A helical protein surface that mixes hydrocarbon with charge poses a problem of fit: a binder has to cover the nonpolar side chains without stranding their polar neighbors away from water. The target here, a signal transduction histidine kinase dimerisation/phosphoacceptor domain-containing protein from Planctomycetaceae, presents such a site, with methionines and isoleucines lying among glutamate, lysine, serine and threonine. The binder is a nanobody of 113 residues. All structures and binding effects described here are inferred by computation, and none is measured.

The target sequence is: MNHEQDSTPSCAEDRRKQLRQLQHDIKTHLGIITMGLHALEGARNEPETFDEIIKMINTSGAEPLKEIVSEILKIACSD

The starting nanobody sequence is: EVQLVESGGGVVQPGGSLRLSCVASRIKSGLKFMAWYRQTPGNQRDWLATIIVGDITEYADSVKGRFTVSRDNAKNTVYLQMNSLRPEDTALYYCRDLLTNYWGQGTLVTVSS

Predicted complex (target, then binder):
């Protein structure tokens, strides 16, 4: 019996598109984190700027990454 | 509450240039950590460029070499200079404050021959 329905249907392609978008978003948030870490070196004598860089790393880097992990776990197709 | 207002969008031919502006109002917090995004219909917003303190910048591969982000702190304005525009650059363009996660309303760029 030849079963192509589960490996070919739009559900599998929709999941792949979602994973590619999430991969792109992960790279974006990691880039923000690495930029923030580099900027900390320049702010060692500017405590208010230092704290703002930490906040940016968390709000636009780490927290969105945690949300993406949760979304990856929700990507499923019923069989 | 921070308000971000984008402007400078319009219609331009392929190969042309536009400069977008993002002005912060109502808060004197400065534009220390700003990013530009764009959105086409049916898609999520795509990151394009970021500028943070010390004028450290990063760009998405799709726009690197063609787009430049800059900041004028005296005017509370961040700019996106867009050169060598392509039809694929047609989108609604947003600025975003990475400290507060506020977004602007967007400005439409159409690249059409």
């Amino acid at each position: 019996m030849n079963h192509e329905q589960d490996s070919t249907p739009s559900c599998a392609e929709d999941r792949r598109k979602q994973l590619r978008q999430l991969q792109h978003d992960i790279k974006t948030h990691l880039g923000i984190i690495t930029m923030g870490l580099h900027a900390l070196e320049g702010a060692r004598n500017e405590p208010e700027t230092f704290d703002e860089i930490i906040k940016m790393i968390n709000t636009s880097g780490a927290e969105p990454l945690k949300e993406i992990v949760s979304e990856i776990l929700k990507i499923a197709c019923s069989d | 509450e921070v308000q971000l207002v984008e402007s400078g969008g319009g219609v331009v031919q392929p190969g042309g240039s536009l400069r977008l502006s993002c002005v912060a109002s109502r808060i004197k917090s400065g534009l220390k950590f700003m990013a530009w995004y764009r959105q086409t219909p049916g898609n999520q917003r795509d990151w394009l460029a970021t500028i943070i303190v010390g004028d450290i910048t990063e760009y998405a591969d799709s726009v690197k070499g063609r787009f430049t982000v800059s900041r004028d702190n005296a005017k509370n304005t961040v700019y996106l200079q867009m050169n060598s525009l392509r039809p694929e650059d047609t989108a609604l363009y947003y600025c975003r404050d990475l400290l507060t996660n506020y977004w602007g309303q967007g400005t439409l760029v159409t690249v059409s021959s």

Residues are numbered sequentially along each chain, without an antibody numbering scheme. In the starting model, the binder's CDR1 loop sets F33 against target E52, I53 and M56, while binder K32 forms a salt bridge with that glutamate. In CDR2, T50, I52 and E58 gather around target M35, V53 meets target T49 and I53, and I56 rests on target A39. In CDR3, L98 covers target M56 and S60, L99 lies along target E52, K55 and M56, and N101 hydrogen-bonds to target S60. Framework residues Q44 and W47 reach target Q21 and T28, respectively. This design is the first running best.

The first round substitutes F to Y at position 33 and I to W at position 52. Against the target, this variant is predicted to perform far worse than the running best. Both substitutions add bulk where the binder meets the target's methionines, so crowding is plausible. However, the variant has no reliably modelled pose, and neither substitution can be singled out.

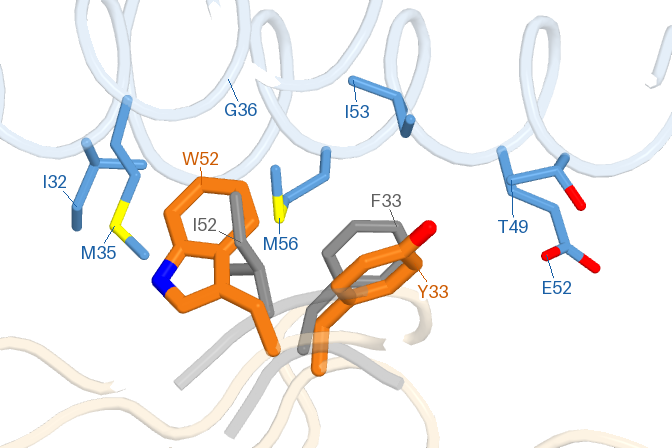
F to Y at position 33 and I to W at position 52 near target M35, I53 and M56, with old side chains gray, new ones orange and target residues blue. In every panel, a dashed line is a polar contact in that particular model; the discussion ignores those that don't recur across predictions.

Together, F to L at position 33, V to M at position 53 and L to K at position 99 are expected to lower affinity. The original residues cover the target helix from T49 to M56. Losing an aromatic ring and bringing a charge near target K55 could each be costly, although the new contacts are uncertain.

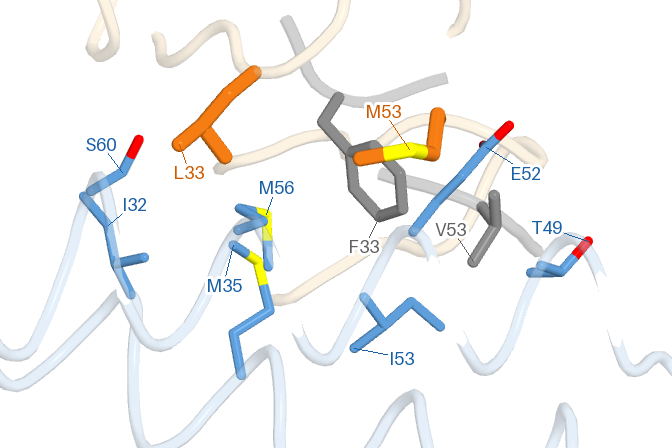
F to L at position 33 and V to M at position 53, with target T49, I53 and M56.

Our model suggests that L to H at position 99, alone, hinders recognition of the target. Leucine contacts target E52, K55 and M56, all of which offer stretches of hydrocarbon. A flat, polar imidazole may match them less well, though no dependable pose confirms this.

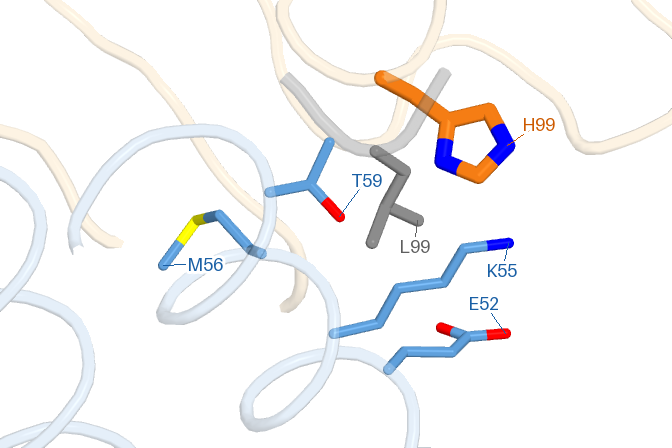
L to H at position 99 beside target E52, K55 and M56.

The predicted effect of L to I at position 99 is reduced engagement of the target. The two side chains are isomers, differing in where they branch, so hydrophobicity alone seems insufficient beside target K55 and M56. Where the isoleucine would sit remains unresolved.

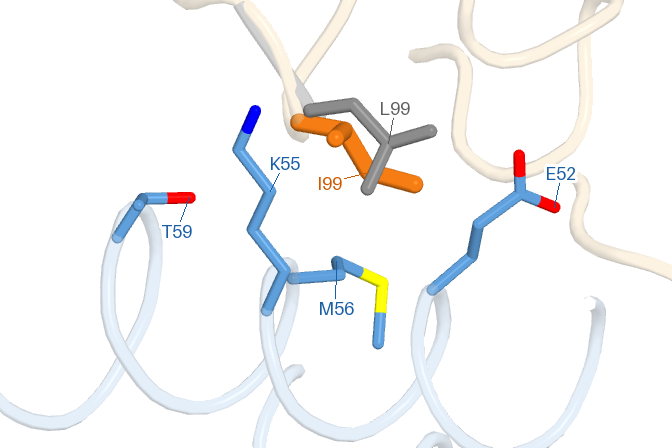
L to I at position 99, overlaid on the earlier pose near target E52, K55 and M56.

The next round combines K to Y at position 32, V to T at position 53 and E to R at position 58. Our model estimates that binding is about unchanged, and the running best stays. The nanobody nevertheless docks differently. Binder Y32 and T53 now contact target M35, while binder R58 leaves that methionine for target K55 and M56 and takes over the salt bridge to target E52. Repulsion from the nearby target K55 may offset some of that attraction.

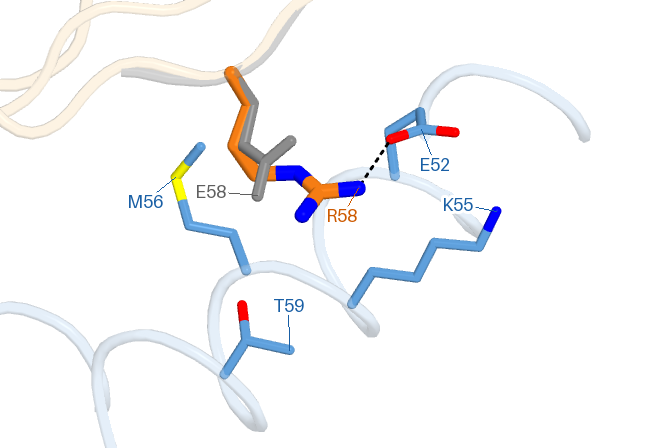
E to R at position 58 near target E52, K55 and M56, with the old binder overlaid on the new pose.

A variant with F to M at position 33 and T to H at position 57 is predicted to perform far worse than the running best. Methionine offers a flexible chain where a rigid ring lay against target I53 and M56, and histidine enlarges a residue that only grazes target M35. Either could matter, and the complex cannot be placed with confidence.

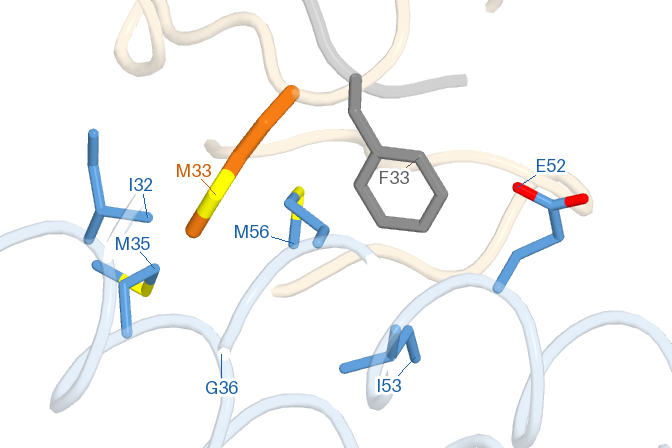
F to M at position 33 beside target E52, I53 and M56.

T to I at position 57 in the binder is expected to raise affinity, and it enters the running best. Both side chains only brush target M35, and binder K32 loses its packing against target E52 while keeping the salt bridge. The contacts do not explain the gain.

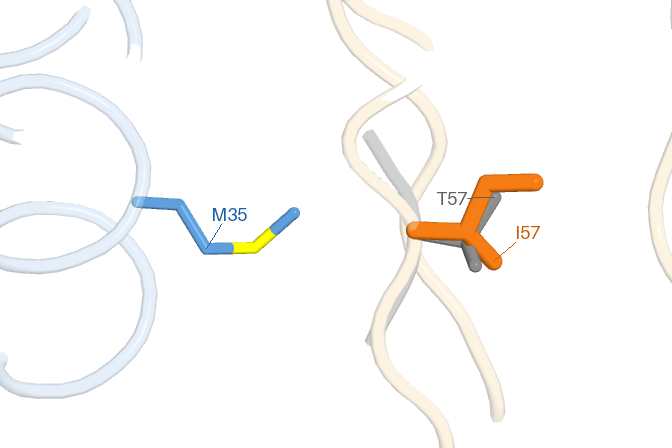
T to I at position 57 beside target M35.

Our model suggests that F to H at position 33 with L to F at position 98 greatly hinders recognition. In the running best, binder L98 fits against target I32, M56 and S60, with backbone hydrogen bonding to target T59 and S60. The variant, which yields no trustworthy pose, enlarges this residue while making the ring at binder position 33 more polar.

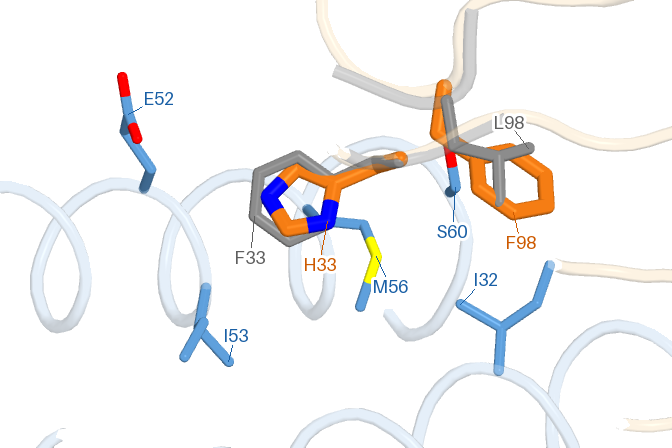
L to F at position 98 and F to H at position 33, overlaid on the earlier pose near target I32, I53 and M56.

For I to L at position 52 with L to V at position 99, modelled engagement is sharply reduced. Binder I52 spans target M35 and M56 in the running best, and binder L99 also touches M56. These conservative substitutions may disturb the fit around that shared methionine, but the resulting geometry is unknown.

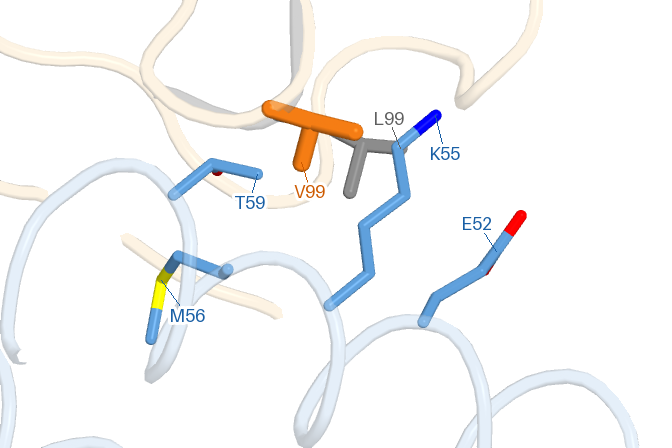
L to V at position 99, overlaid on the earlier pose near target K55 and M56.

Our model estimates that I to R at position 56 diminishes binding. Isoleucine lies against target M35, H38 and A39, whereas arginine hydrogen-bonds to the backbone of A39 and reaches target G42. Elsewhere, binder W47 gives up target T28 to binder Y37, and binder K32 and Q44 gain packing against target E52 and H24, respectively. In this setting, the new contacts apparently fail to repay the lost ones.

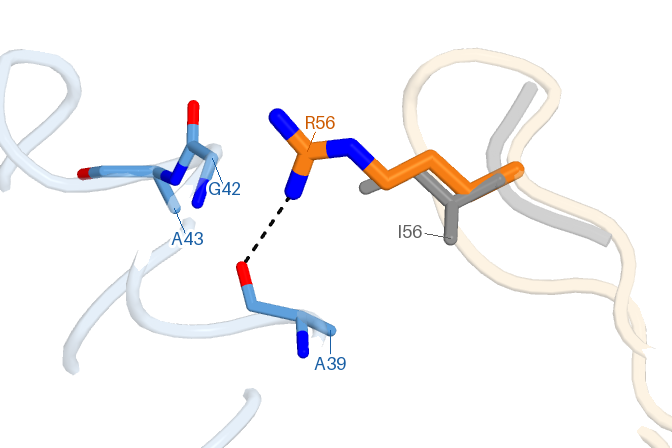
I to R at position 56 near target A39 and G42, with the old binder overlaid on the new pose.

With K to R at position 32 and L to I at position 99, the binder is predicted to perform far worse than the running best. Arginine keeps the charge that pairs with target E52, but no reliable structure shows whether the bridge survives. The isoleucine is already unfavorable alone in the starting design, so arginine's share is unclear.

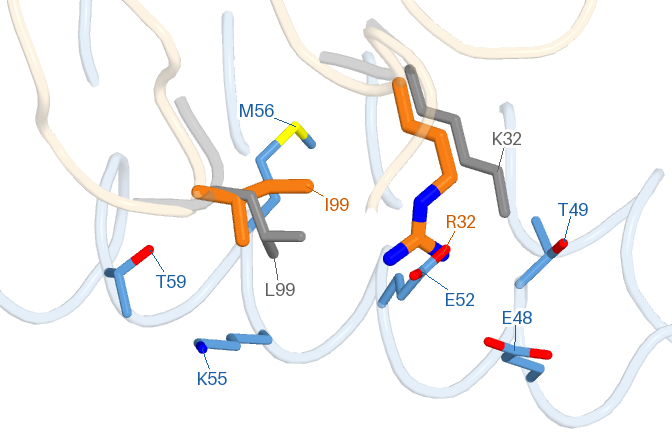
L to I at position 99 and K to R at position 32, overlaid on the earlier pose near target E52, K55 and M56.

S to R at position 29 and N to T at position 101 are together expected to raise affinity, and both are carried forward. Binder residue 29 makes only glancing contact with target E52 before and after. Binder T101 loses the asparagine's hydrogen bond to target S60 and merely skims T59 and S60. Longer-range attraction between arginine and glutamate is conceivable, but direct contacts offer no clear explanation.

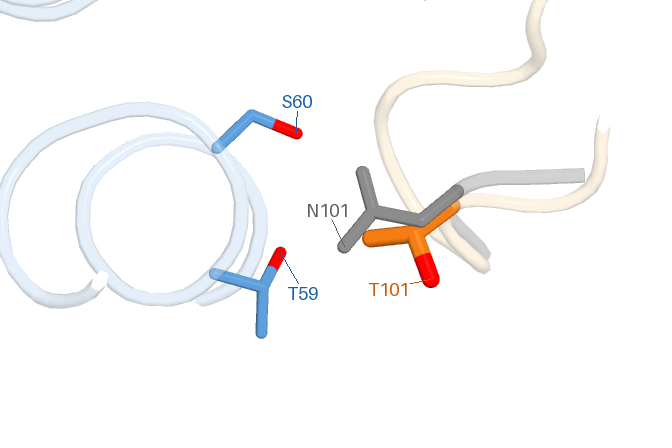
N to T at position 101 beside target T59 and S60.

Our model suggests that F to L at position 33 with I to W at position 57 severely hinders recognition. The first shrinks the side chain covering target E52, I53 and M56, and the second places a bulky indole at the fringe near target M35. Their effects cannot be separated, and no convincing pose emerges.

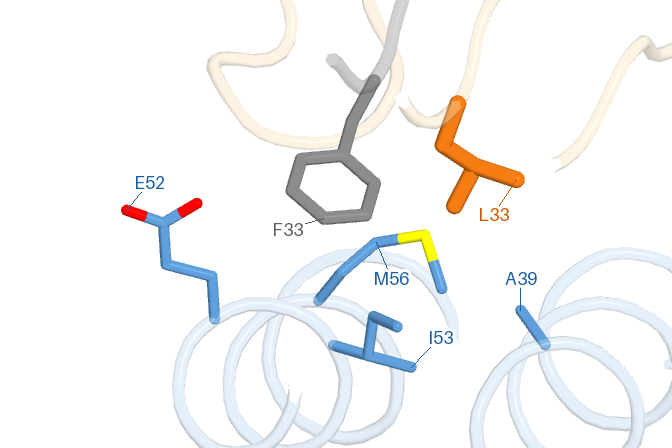
F to L at position 33 beside target E52, I53 and M56.

The computed effect of I to G at position 56 with L to R at position 98 is much weaker engagement. Glycine removes the side chain that meets target M35, H38 and A39, while arginine brings length and charge to the nonpolar patch at target I32 and M56. Both are plausible penalties, although the new arrangement is undetermined.

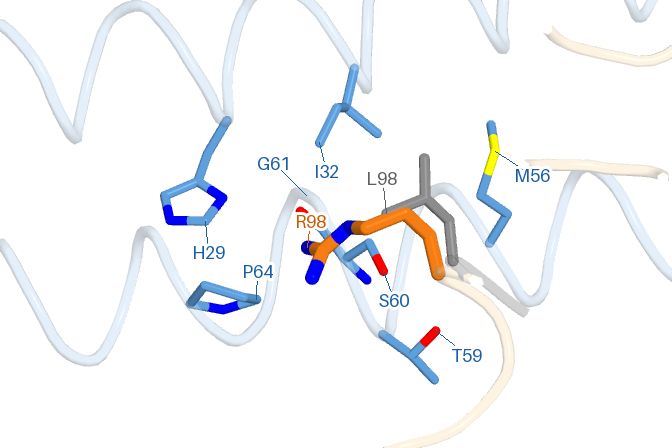
L to R at position 98, overlaid on the earlier pose near target I32, M56 and S60.

Our model estimates that L to Y at position 98 with T to N at position 101 greatly diminishes binding. Restoring the asparagine that once bonded to target S60 does not secure a credible pose. Tyrosine may be too large for the space that leucine fills beside target I32 and M56.

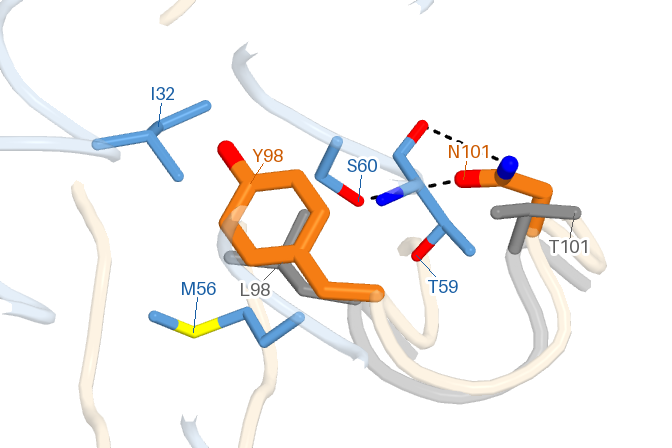
L to Y at position 98 and T to N at position 101, with target I32, M56, T59 and S60.

The variant carrying L to F at position 98 and T to L at position 101 is predicted to perform far worse than the running best. Its contacts are uncertain, but it again directs a ring toward target I32 and M56, this time while removing a hydroxyl near target T59 and S60.

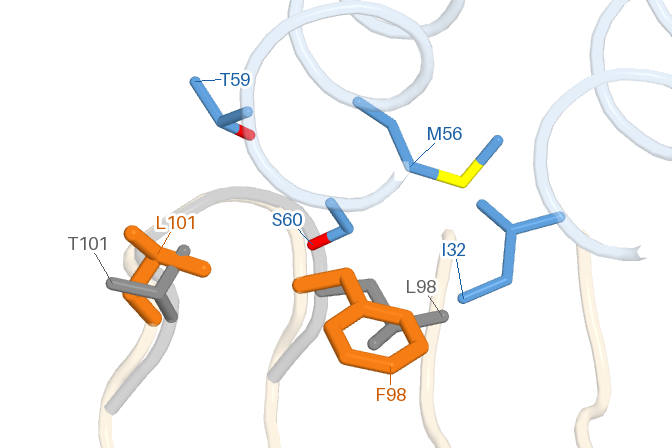
L to F at position 98 and T to L at position 101, overlaid on the earlier pose near target I32, M56 and S60.

By itself, L to F at position 98 is expected to lower affinity steeply. This substitution is therefore sufficient for a large predicted loss, and could account for the earlier rounds that contain it. No firm pose is available, but since phenylalanine is also hydrophobic, the likely difficulty is its size or shape against target I32, M56 and S60.

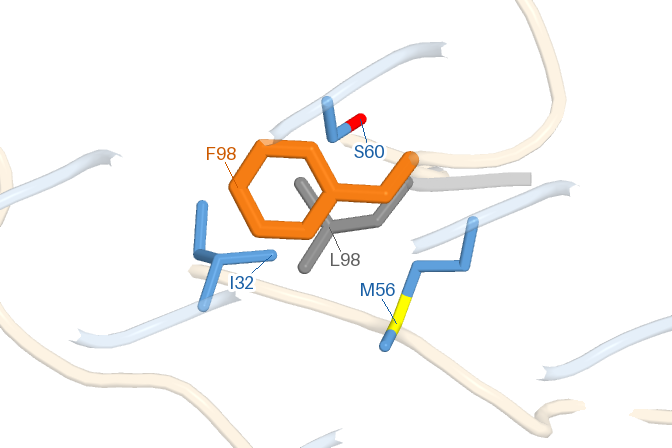
L to F at position 98, overlaid on the earlier pose near target I32, M56 and S60.

Our model suggests that F to I at position 33 with E to Q at position 58 strongly hinders recognition. Glutamine roughly preserves the shape of the residue touching target M35, though not its charge, whereas isoleucine cannot reproduce a broad ring over target I53 and M56. Loss of the ring is a reasonable suspect, with no settled pose to confirm it.

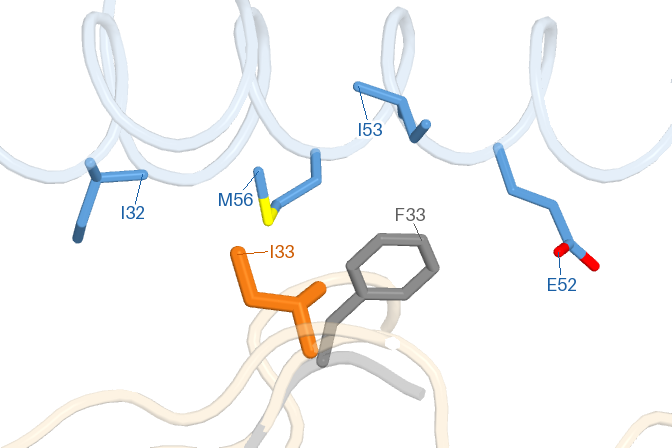
F to I at position 33, overlaid on the earlier pose near target E52, I53 and M56.

For V to L at position 53, I to R at position 56 and L to T at position 99 together, predicted engagement improves, and the variant becomes the running best. Binder L53 keeps target T49 but loses I53, binder R56 retains only target A39, and binder T99 keeps target K55 and M56 while releasing E52. Meanwhile, the unchanged binder R96 gains a hydrogen bond to target S60, which may help compensate for the reduced packing. Arginine at position 56 is unfavorable alone in an earlier design, so its companions may outweigh it or its setting may have changed. No single substitution can take the credit.

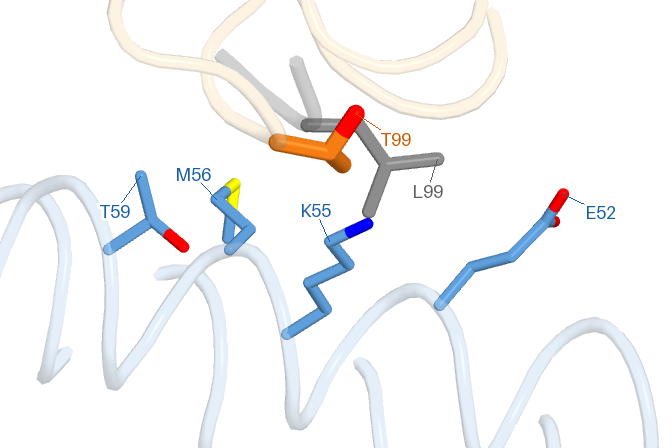
L to T at position 99 beside target E52, K55 and M56.

This design is the best overall, carrying R29, L53, R56, I57, T99 and T101. It is predicted to bind far better than the starting nanobody, with moderate confidence in the modelled interface.

Its sequence is: EVQLVESGGGVVQPGGSLRLSCVASRIKRGLKFMAWYRQTPGNQRDWLATIILGDRIEYADSVKGRFTVSRDNAKNTVYLQMNSLRPEDTALYYCRDLTTTYWGQGTLVTVSS

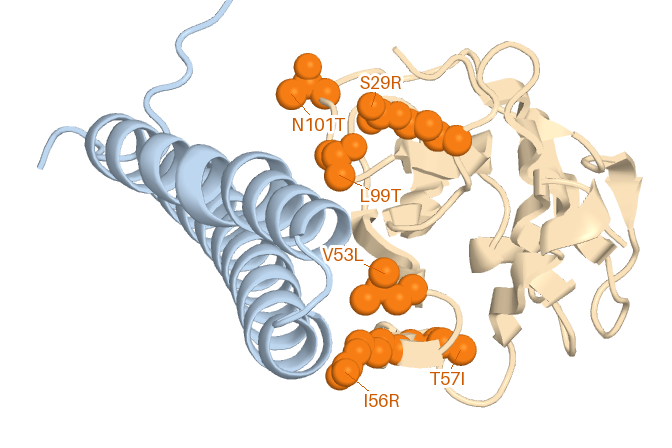
The final complex, with the target pale blue, the binder pale orange and side chains that differ from the start as orange spheres.

The predictions favor a binder that covers the target's I32, M35, I53 and M56 with nonpolar side chains of closely matched shape. The clearest preference is for leucine at binder position 98, with its backbone hydrogen bond to target S60. Phenylalanine there is costly alone, and variants containing tyrosine or arginine fare similarly. Phenylalanine at binder position 33 and isoleucine at 52 also appear worth keeping, since every variant replacing them loses ground, although always alongside other substitutions.

Around this core, the favored design pairs binder K32 with target E52 and binder R96 with target S60, sets binder T50 and E58 against target M35, and rests binder W47 on target T28. Isoleucine is preferred to threonine at binder position 57, while the substitutions at 29, 53, 56, 99 and 101 are supported only in their combinations. Binder position 99 accommodates leucine, or threonine alongside L53 and R56, but disfavors histidine and isoleucine. Above all, the predictions argue against adding bulk at the center of the interface, and against assuming that one hydrophobic side chain can stand in for another.